Substitutions in a minibinder modelled against (R,R)-butanediol dehydrogenase

The target was (R,R)-butanediol dehydrogenase from Staphylococcus aureus.

Target sequence used: MTNNKVALVTGGAQGIGFKIAERLVEDGFKVAVVDFNEEGAKAAALKLSSDGTKAIAIKADVSNRDDVFNAVRQTASAIWRFPCHG

Starting minibinder: SLYPKTRYDKNGNEVFSGEQSATAELAEAIAKMMAEQGANVEIEVDEDGNYYVYIYKDEDDEFIIYIPASAL

Computed backbone of the complex, before any changes:
């Protein structure tokens, strides 16, 4: 039996979002760091998980619904498997 | 589908908890999308206006989406 703890943190590249992402990783979550700043998100994901096993970076404009939906689907597909064909 | 809990004032009128915001609308849109895919979804908001979308299936999985009040 596998327990999957997955989180997606918007605005997670810096500030409070990053601190929440950091705490979630410490609590055993795999975290998608979602931010408009792609390089910032990549840097944050590396700080959270230097070998790439605990965090990934996703560029998204959170004011754009399609970007956010795609980030959520991407996170679910990569970390939390969902039957998502529809 | 699962939507945010509705609060009522003393006259029985529906009220949102807090102001309608872009963050709240985003949280609700994500919840609707995931519920349409068969997930159980709950939305919580803290006193600072940060939104938490909890997504889970019948298995003991945990998927949390965090949207800070300042994200939009």
């Amino acid at each position: 039996m596998t327990n999957n703890k997955v989180a997606l943190v918007t605005g997670g590249a810096q500030g409070i979002g990053f601190k929440i992402a950091e705490r979630l990783v410490e609590d055993g979550f795999k975290v998608a760091v979602v931010d408009f700043n792609e390089e910032g998100a990549k840097a944050a994901a590396l700080k959270l998980s230097s070998d790439g096993t605990k965090a990934i970076a996703i560029k998204a404009d959170v004011s754009n619904r399609d970007d956010v939906f795609n980030a959520v689907r991407q996170t679910a597909s990569a970390i939390w498997r969902f039957p998502c064909h529809g | 589908s699962l939507y945010p809990k509705t609060r009522y004032d003393k006259n029985g009128n529906e009220v949102f908890s807090g102001e309608q915001s872009a963050t709240a609308e985003l949280a609700e849109a994500i919840a609707k999308m995931m519920a349409e895919q068969g997930a159980n979804v709950e939305i919580e908001v803290d006193e600072d206006g940060n939104y938490y979308v909890y997504i889970y299936k019948d298995e003991d999985d945990e998927f949390i989406i965090y949207i800070p009040a300042s994200a939009l």

Every structure and binding outcome described here came from computation rather than experimental measurement.

The Ile30Ala variant, modelled in complex with the target, was seemingly a far weaker binder than the starting design, which remained the baseline. Ile30, in the binder's helix, had rested against target Val68 and Phe69, whereas alanine only grazed Phe69. The shorter side chain probably left this hydrophobic patch underfilled.

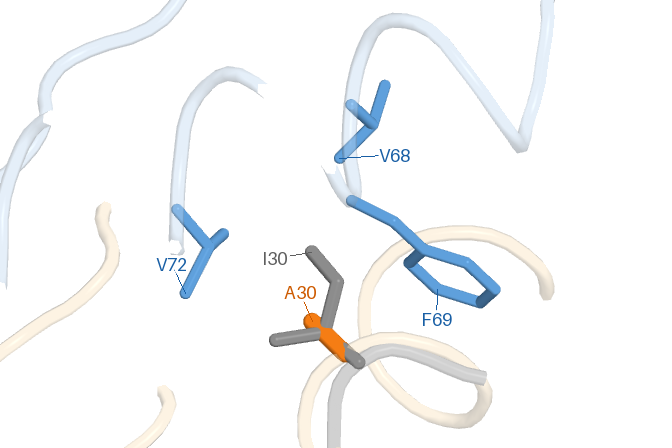
Ile30Ala beside target Val68, Phe69 and Val72, with the old side chain gray, the new one orange and target residues blue. Here and below, any dashes link polar atoms that lie close in one sampled model; the description keeps to bonds found in a majority of the models.

With Phe63Trp and Tyr66Leu swapped into its third strand, the binder ended up weaker in the prediction. Trp63 reached target Arg81, Phe82 and Pro83 but gave up Ala7, Leu8 and Val72, suggesting that the larger ring fitted the original site poorly. Binder Leu66 kept tyrosine's contacts. Neither substitution could be blamed individually, and both were discarded.

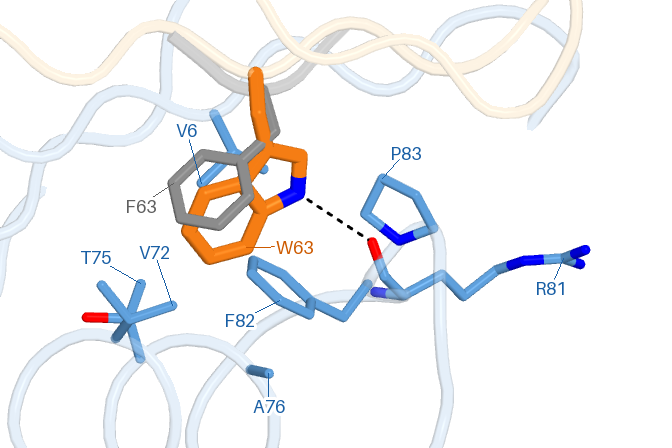
Phe63Trp with target Val6, Val72, Arg81, Phe82 and Pro83.

According to the prediction, Met34Leu and Lys57Trp made the binder worse at holding the target. In the helix, Leu34 packed against target Val72, which methionine had only brushed. Loop residue Trp57 kept lysine's contact with target Trp80 but not Phe82, while binder Ile55 lost its packing and Asp61 its hydrogen bond with Trp80. Disturbance there may have outweighed the gain.

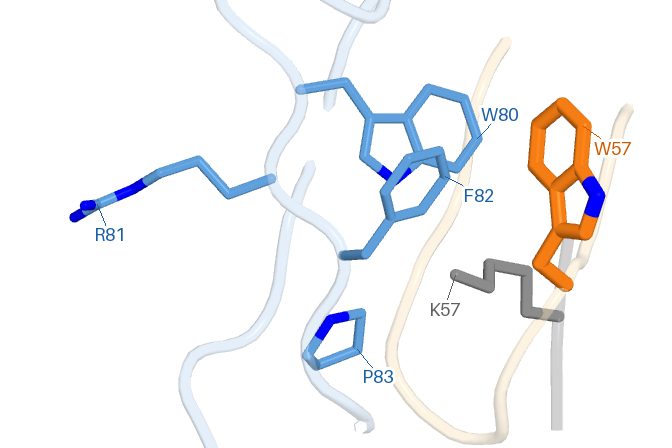
Lys57Trp with target Trp80, Arg81, Phe82 and Pro83.

The design carrying Glu25Asp and Leu26Met, modelled with the target, seemed no different as a binder and was not retained. Shortening helix residue 25 removed its salt bridge to target Arg65, while Met26 added packing on that arginine and still touched target Val68. The two effects may have cancelled, or both may have been small.

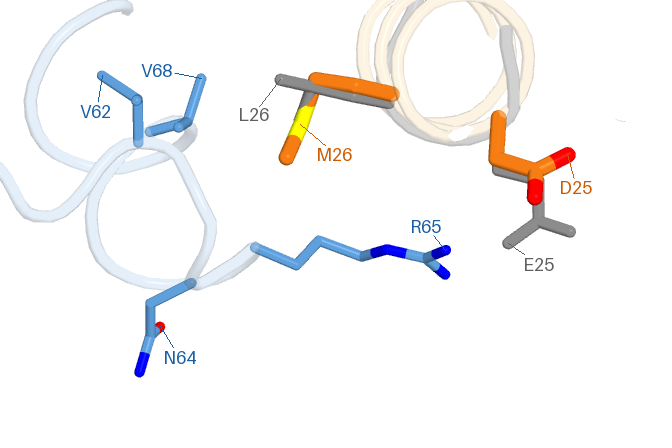
Glu25Asp and Leu26Met with target Val62, Asn64, Arg65 and Val68.

Swapping in Tyr66Phe gave a stronger predicted binder, which became the baseline. This third-strand residue kept its backbone hydrogen bonds to target Leu8 and Thr10 and its packing on Val9 and Ile20, and now also reached Ile16 and Gly17. Removing the hydroxyl plausibly let the ring settle against a nonpolar surface that offered little to a polar group.

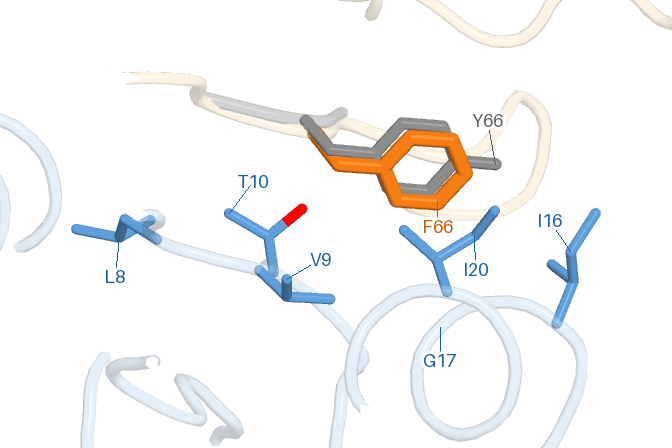
Tyr66Phe with target Leu8, Val9, Thr10, Ile16, Gly17 and Ile20.

In the prediction, Ala39Phe left the binder no better or worse at holding the target, and it was set aside. The new loop ring lay against target Trp80, which alanine had scarcely reached, but binder Lys57 lost its own contact there. One interaction apparently replaced another.

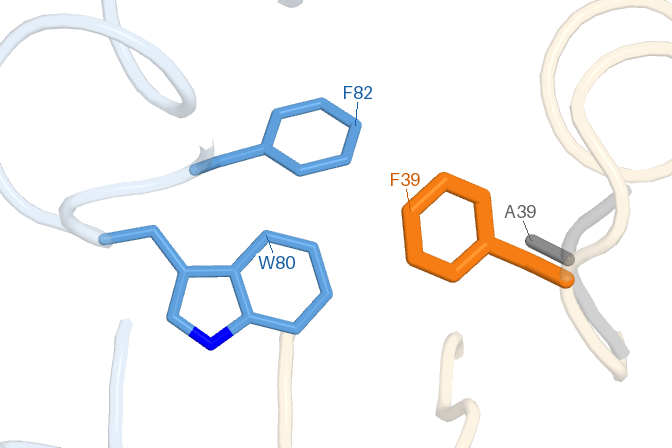
Ala39Phe with target Trp80 and Phe82.

Modelled in the complex, the variant with Leu26Phe and Ile67Leu appeared to bind more weakly. Helix residue 26 extended its reach from target Val68 to Arg65 and Phe69, and strand residue 67 met target Thr10 more fully. However, binder Ile30 exchanged target Val68 for Phe69, and binder Leu72 left target Ser63. The added bulk may have displaced useful packing.

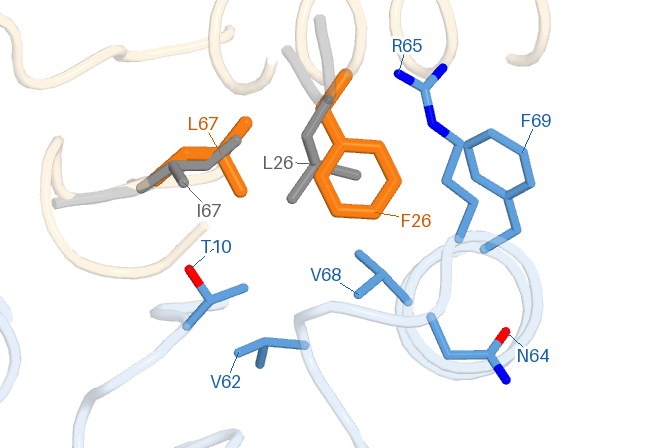
Leu26Phe and Ile67Leu with target Thr10, Arg65, Val68 and Phe69.

With Ala29Ile and Phe63His in place, the binder ended up far weaker by computation. Helix residue Ala29 had sat against target Arg65 and Phe69, and binder Phe63 among target Leu8, Val72, Ile79, Trp80 and their neighbours. The variant could not be placed reliably, so no new contacts were available to explain the result. Crowding at 29 and polarity at 63 were both possible causes.

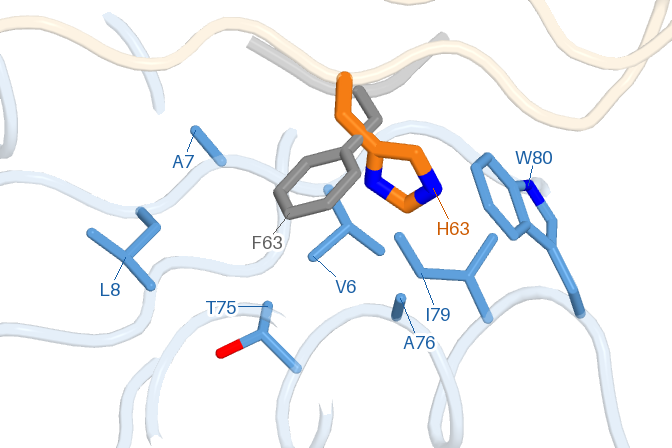
Phe63His, with the variant overlaid on the earlier design's pose, near target Val6, Leu8, Ile79 and Trp80.

According to the model, Pro68Ser neither improved nor impaired the binder's hold, and proline was kept. Proline had leaned on target Thr10, whereas the serine residue made a backbone hydrogen bond to it. Binder Asp61 also lost a hydrogen bond to target Asn4. This loop position seemed to accept either kind of contact.

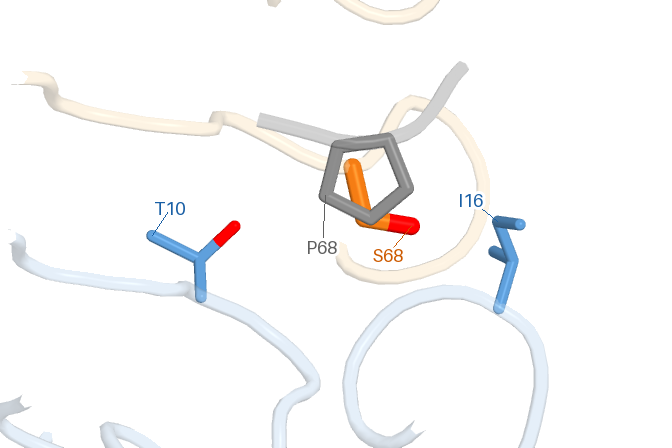
Pro68Ser with target Thr10 and Ile16.

The design combining Ile30Glu and Gln37Thr was, as modelled, a much weaker binder. Glu30 kept isoleucine's contact with target Val72 but lost Val68. Farther along the helix, Thr37 made no consistent contact, though glutamine had only skimmed target Arg73. A charge against hydrophobic residues seemed the likelier cause, given the sensitivity seen with Ile30Ala, but the pair was not separated.

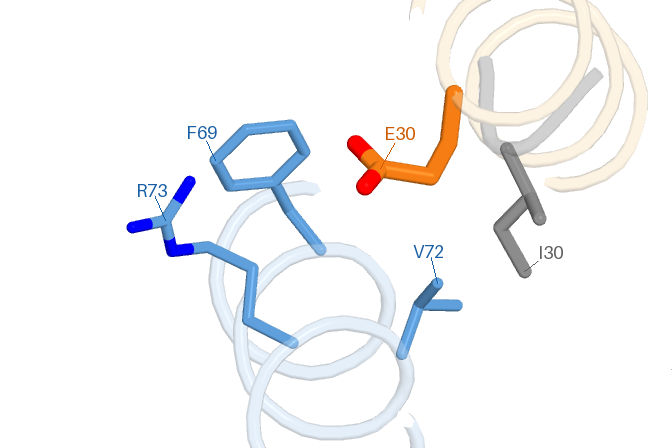
Ile30Glu, with the old binder overlaid on the new pose, near target Phe69, Val72 and Arg73.

Once Tyr52Trp and Phe63Met were swapped in, the binder came out stronger in the prediction, and both joined Phe66 in the baseline. On the second strand, Trp52 packed against target Ile20, which tyrosine had hardly touched. Met63 retained target Val72, Thr75, Ala76 and Trp80, gained Val6, and lost Ala7, Leu8 and Ile79. The benefit could have come from the broader ring, the flexible nonpolar methionine, or both.

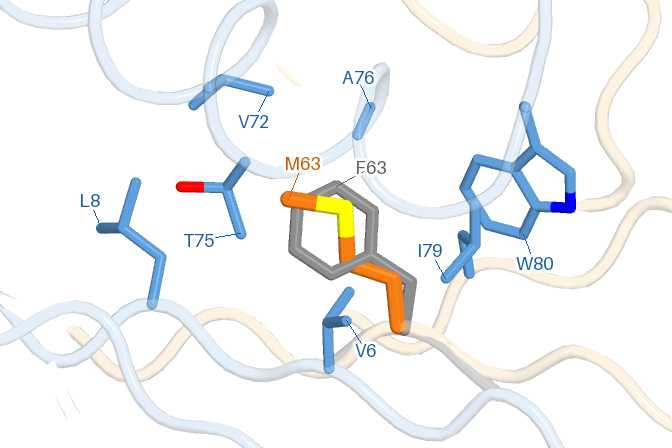
Phe63Met with target Val6, Leu8, Val72, Thr75, Ala76, Ile79 and Trp80.

The prediction indicated that Met34Glu and Glu62Tyr loosened the binder's hold. In this baseline, helix residue Met34 lay against target Val72 and Trp80, but glutamate merely brushed Val72. Tyr62 still touched target Phe29 but lost the backbone hydrogen bonds to Asn4 and Val6. Either poorer hydrophobic packing or frayed strand pairing could have been responsible.

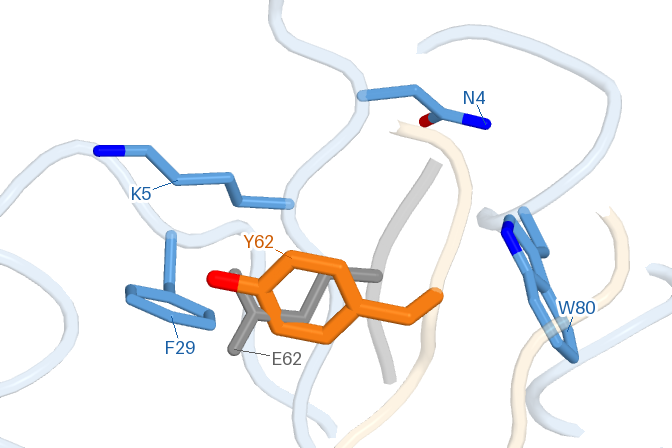
Glu62Tyr with target Asn4, Lys5, Phe29 and Trp80.

The variant bearing Glu62Arg and Phe66His, modelled with the target, was seemingly a far weaker binder. Both positions kept their backbone hydrogen bonds, which pointed to the side chains. Arg62 moved from target Phe29 to Lys5, bringing like charges together, while the more polar His66 kept target Ile20 but lost Val9. Their separate costs were unresolved.

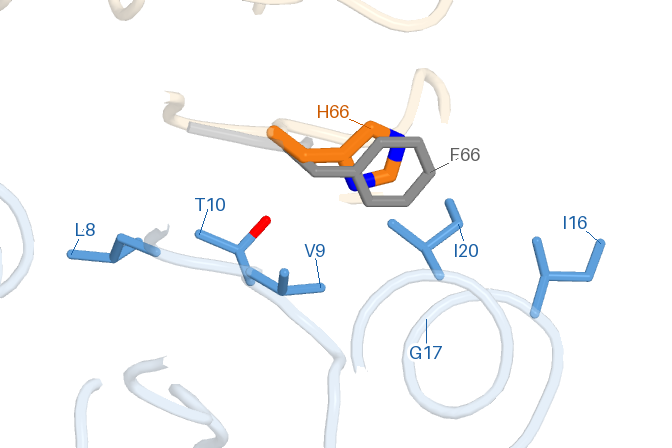
Phe66His with target Leu8, Val9, Thr10 and Ile20.

With Tyr3Asn swapped in, the design was predicted to bind much like the baseline, which stayed unchanged. Loop residue Tyr3 had touched target Leu24 and hydrogen-bonded to Asp27, whereas asparagine made no lasting contact. Those interactions apparently contributed little.

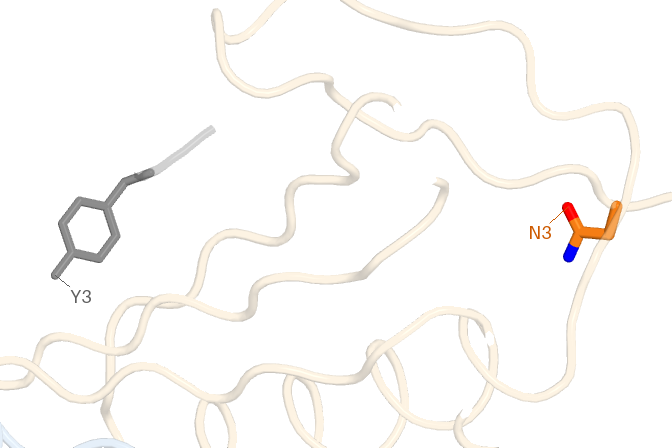
Tyr3Asn, with the old binder overlaid on the new pose and no target residue near enough to draw.

According to the prediction, Phe66Leu made the binder worse at holding the target. Leucine preserved the backbone hydrogen bonds and the packing on target Val9 and Ile20, so local contacts did not explain the decline. Elsewhere, binder Gln37 and Leu72 lost target Phe82 and Ser63, respectively. A flat ring may have covered the site more fully than a smaller branched chain.

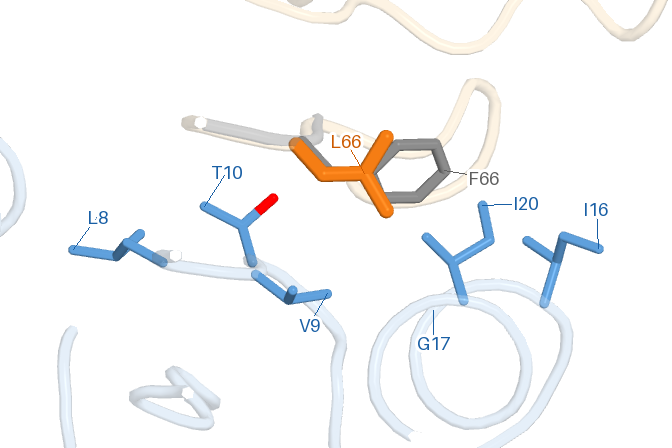
Phe66Leu with target Val9, Ile16, Gly17 and Ile20.

In the modelled complex, the design with Glu62Asp and Ile65Leu seemed a weaker binder. The shorter Asp62 maintained strand pairing but no longer reached target Phe29. Leu65 kept target Leu8 and Val72, although nearby binder Met63 traded target Val6 and Val72 for Leu8. Even conservative substitutions apparently could unsettle this strand's packing.

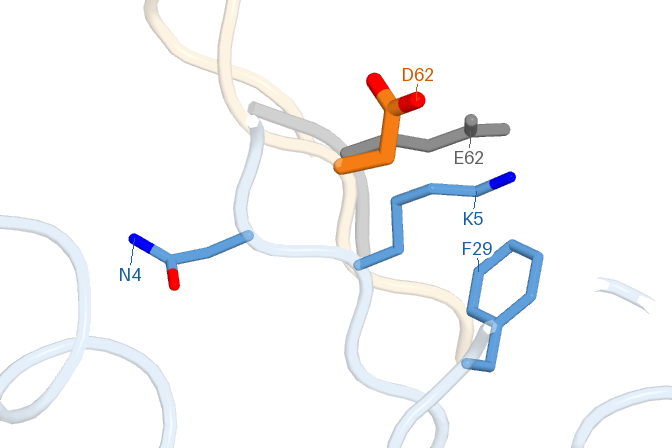
Glu62Asp with target Asn4, Lys5 and Phe29.

Swapping in Met63Glu left a far weaker predicted binder. Methionine had nestled among target Val6, Val72, Thr75, Ala76 and Trp80, whereas glutamate made only glancing contacts. Binder Ile55 and Lys57 also came away from target Trp80. This largely nonpolar pocket probably could not repay the cost of stripping water from a carboxylate.

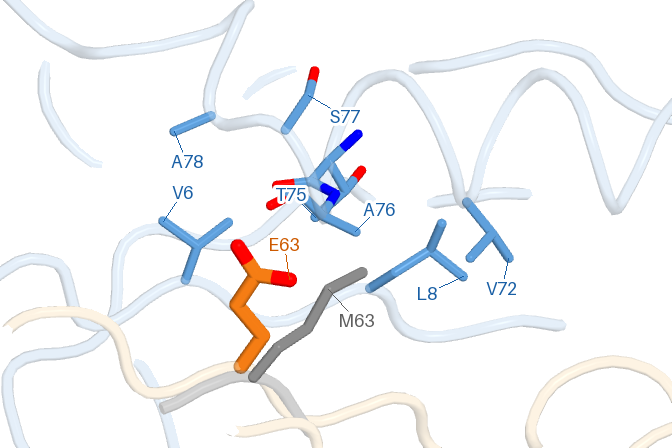
Met63Glu with target Val6, Val72, Thr75, Ala76 and Ser77.

The best design overall carried Tyr52Trp, Phe63Met and Tyr66Phe. It was predicted to bind far better than the starting design, with a confidently modelled interface.

Final minibinder: SLYPKTRYDKNGNEVFSGEQSATAELAEAIAKMMAEQGANVEIEVDEDGNYWVYIYKDEDDEMIIFIPASAL

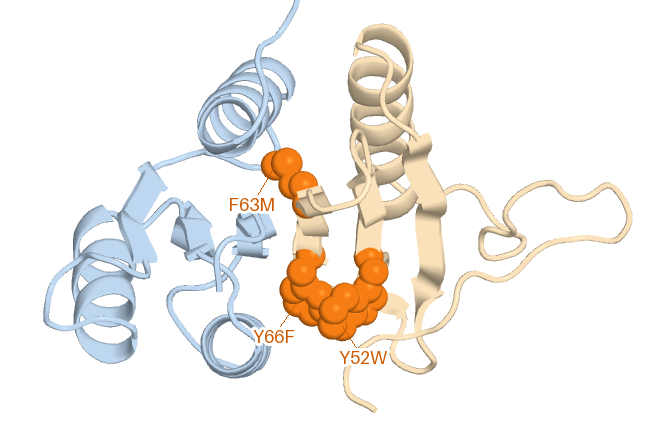
The whole final complex, with the target pale blue, the binder pale orange and the side chains introduced by Tyr52Trp, Phe63Met and Tyr66Phe as orange spheres.

Taken together, the predictions favored a binder strand whose residues 62, 64 and 66 paired through the backbone with target Asn4, Val6, Leu8 and Thr10, supported by well-fitted hydrophobic side chains. At binder position 66, phenylalanine outperformed tyrosine and leucine against target Val9 and Ile20. Position 63 suited methionine or phenylalanine in the pocket beside target Val72 and Trp80, with Met63 showing a gain only alongside Trp52, which touched target Ile20. On the binder's helix, position 30 favored isoleucine's nonpolar bulk against target Val68, Phe69 and Val72.

The predictions most clearly disfavored truncating binder residue 30 or placing a negative charge at 63. Paired substitutions argued, less directly, against glutamate at 30 or 34, histidine at 63 or 66, larger rings at 26, 57 or 63, and replacing Glu62. Binder loop positions 3, 39 and 68 tolerated the substitutions tried but offered no predicted gain.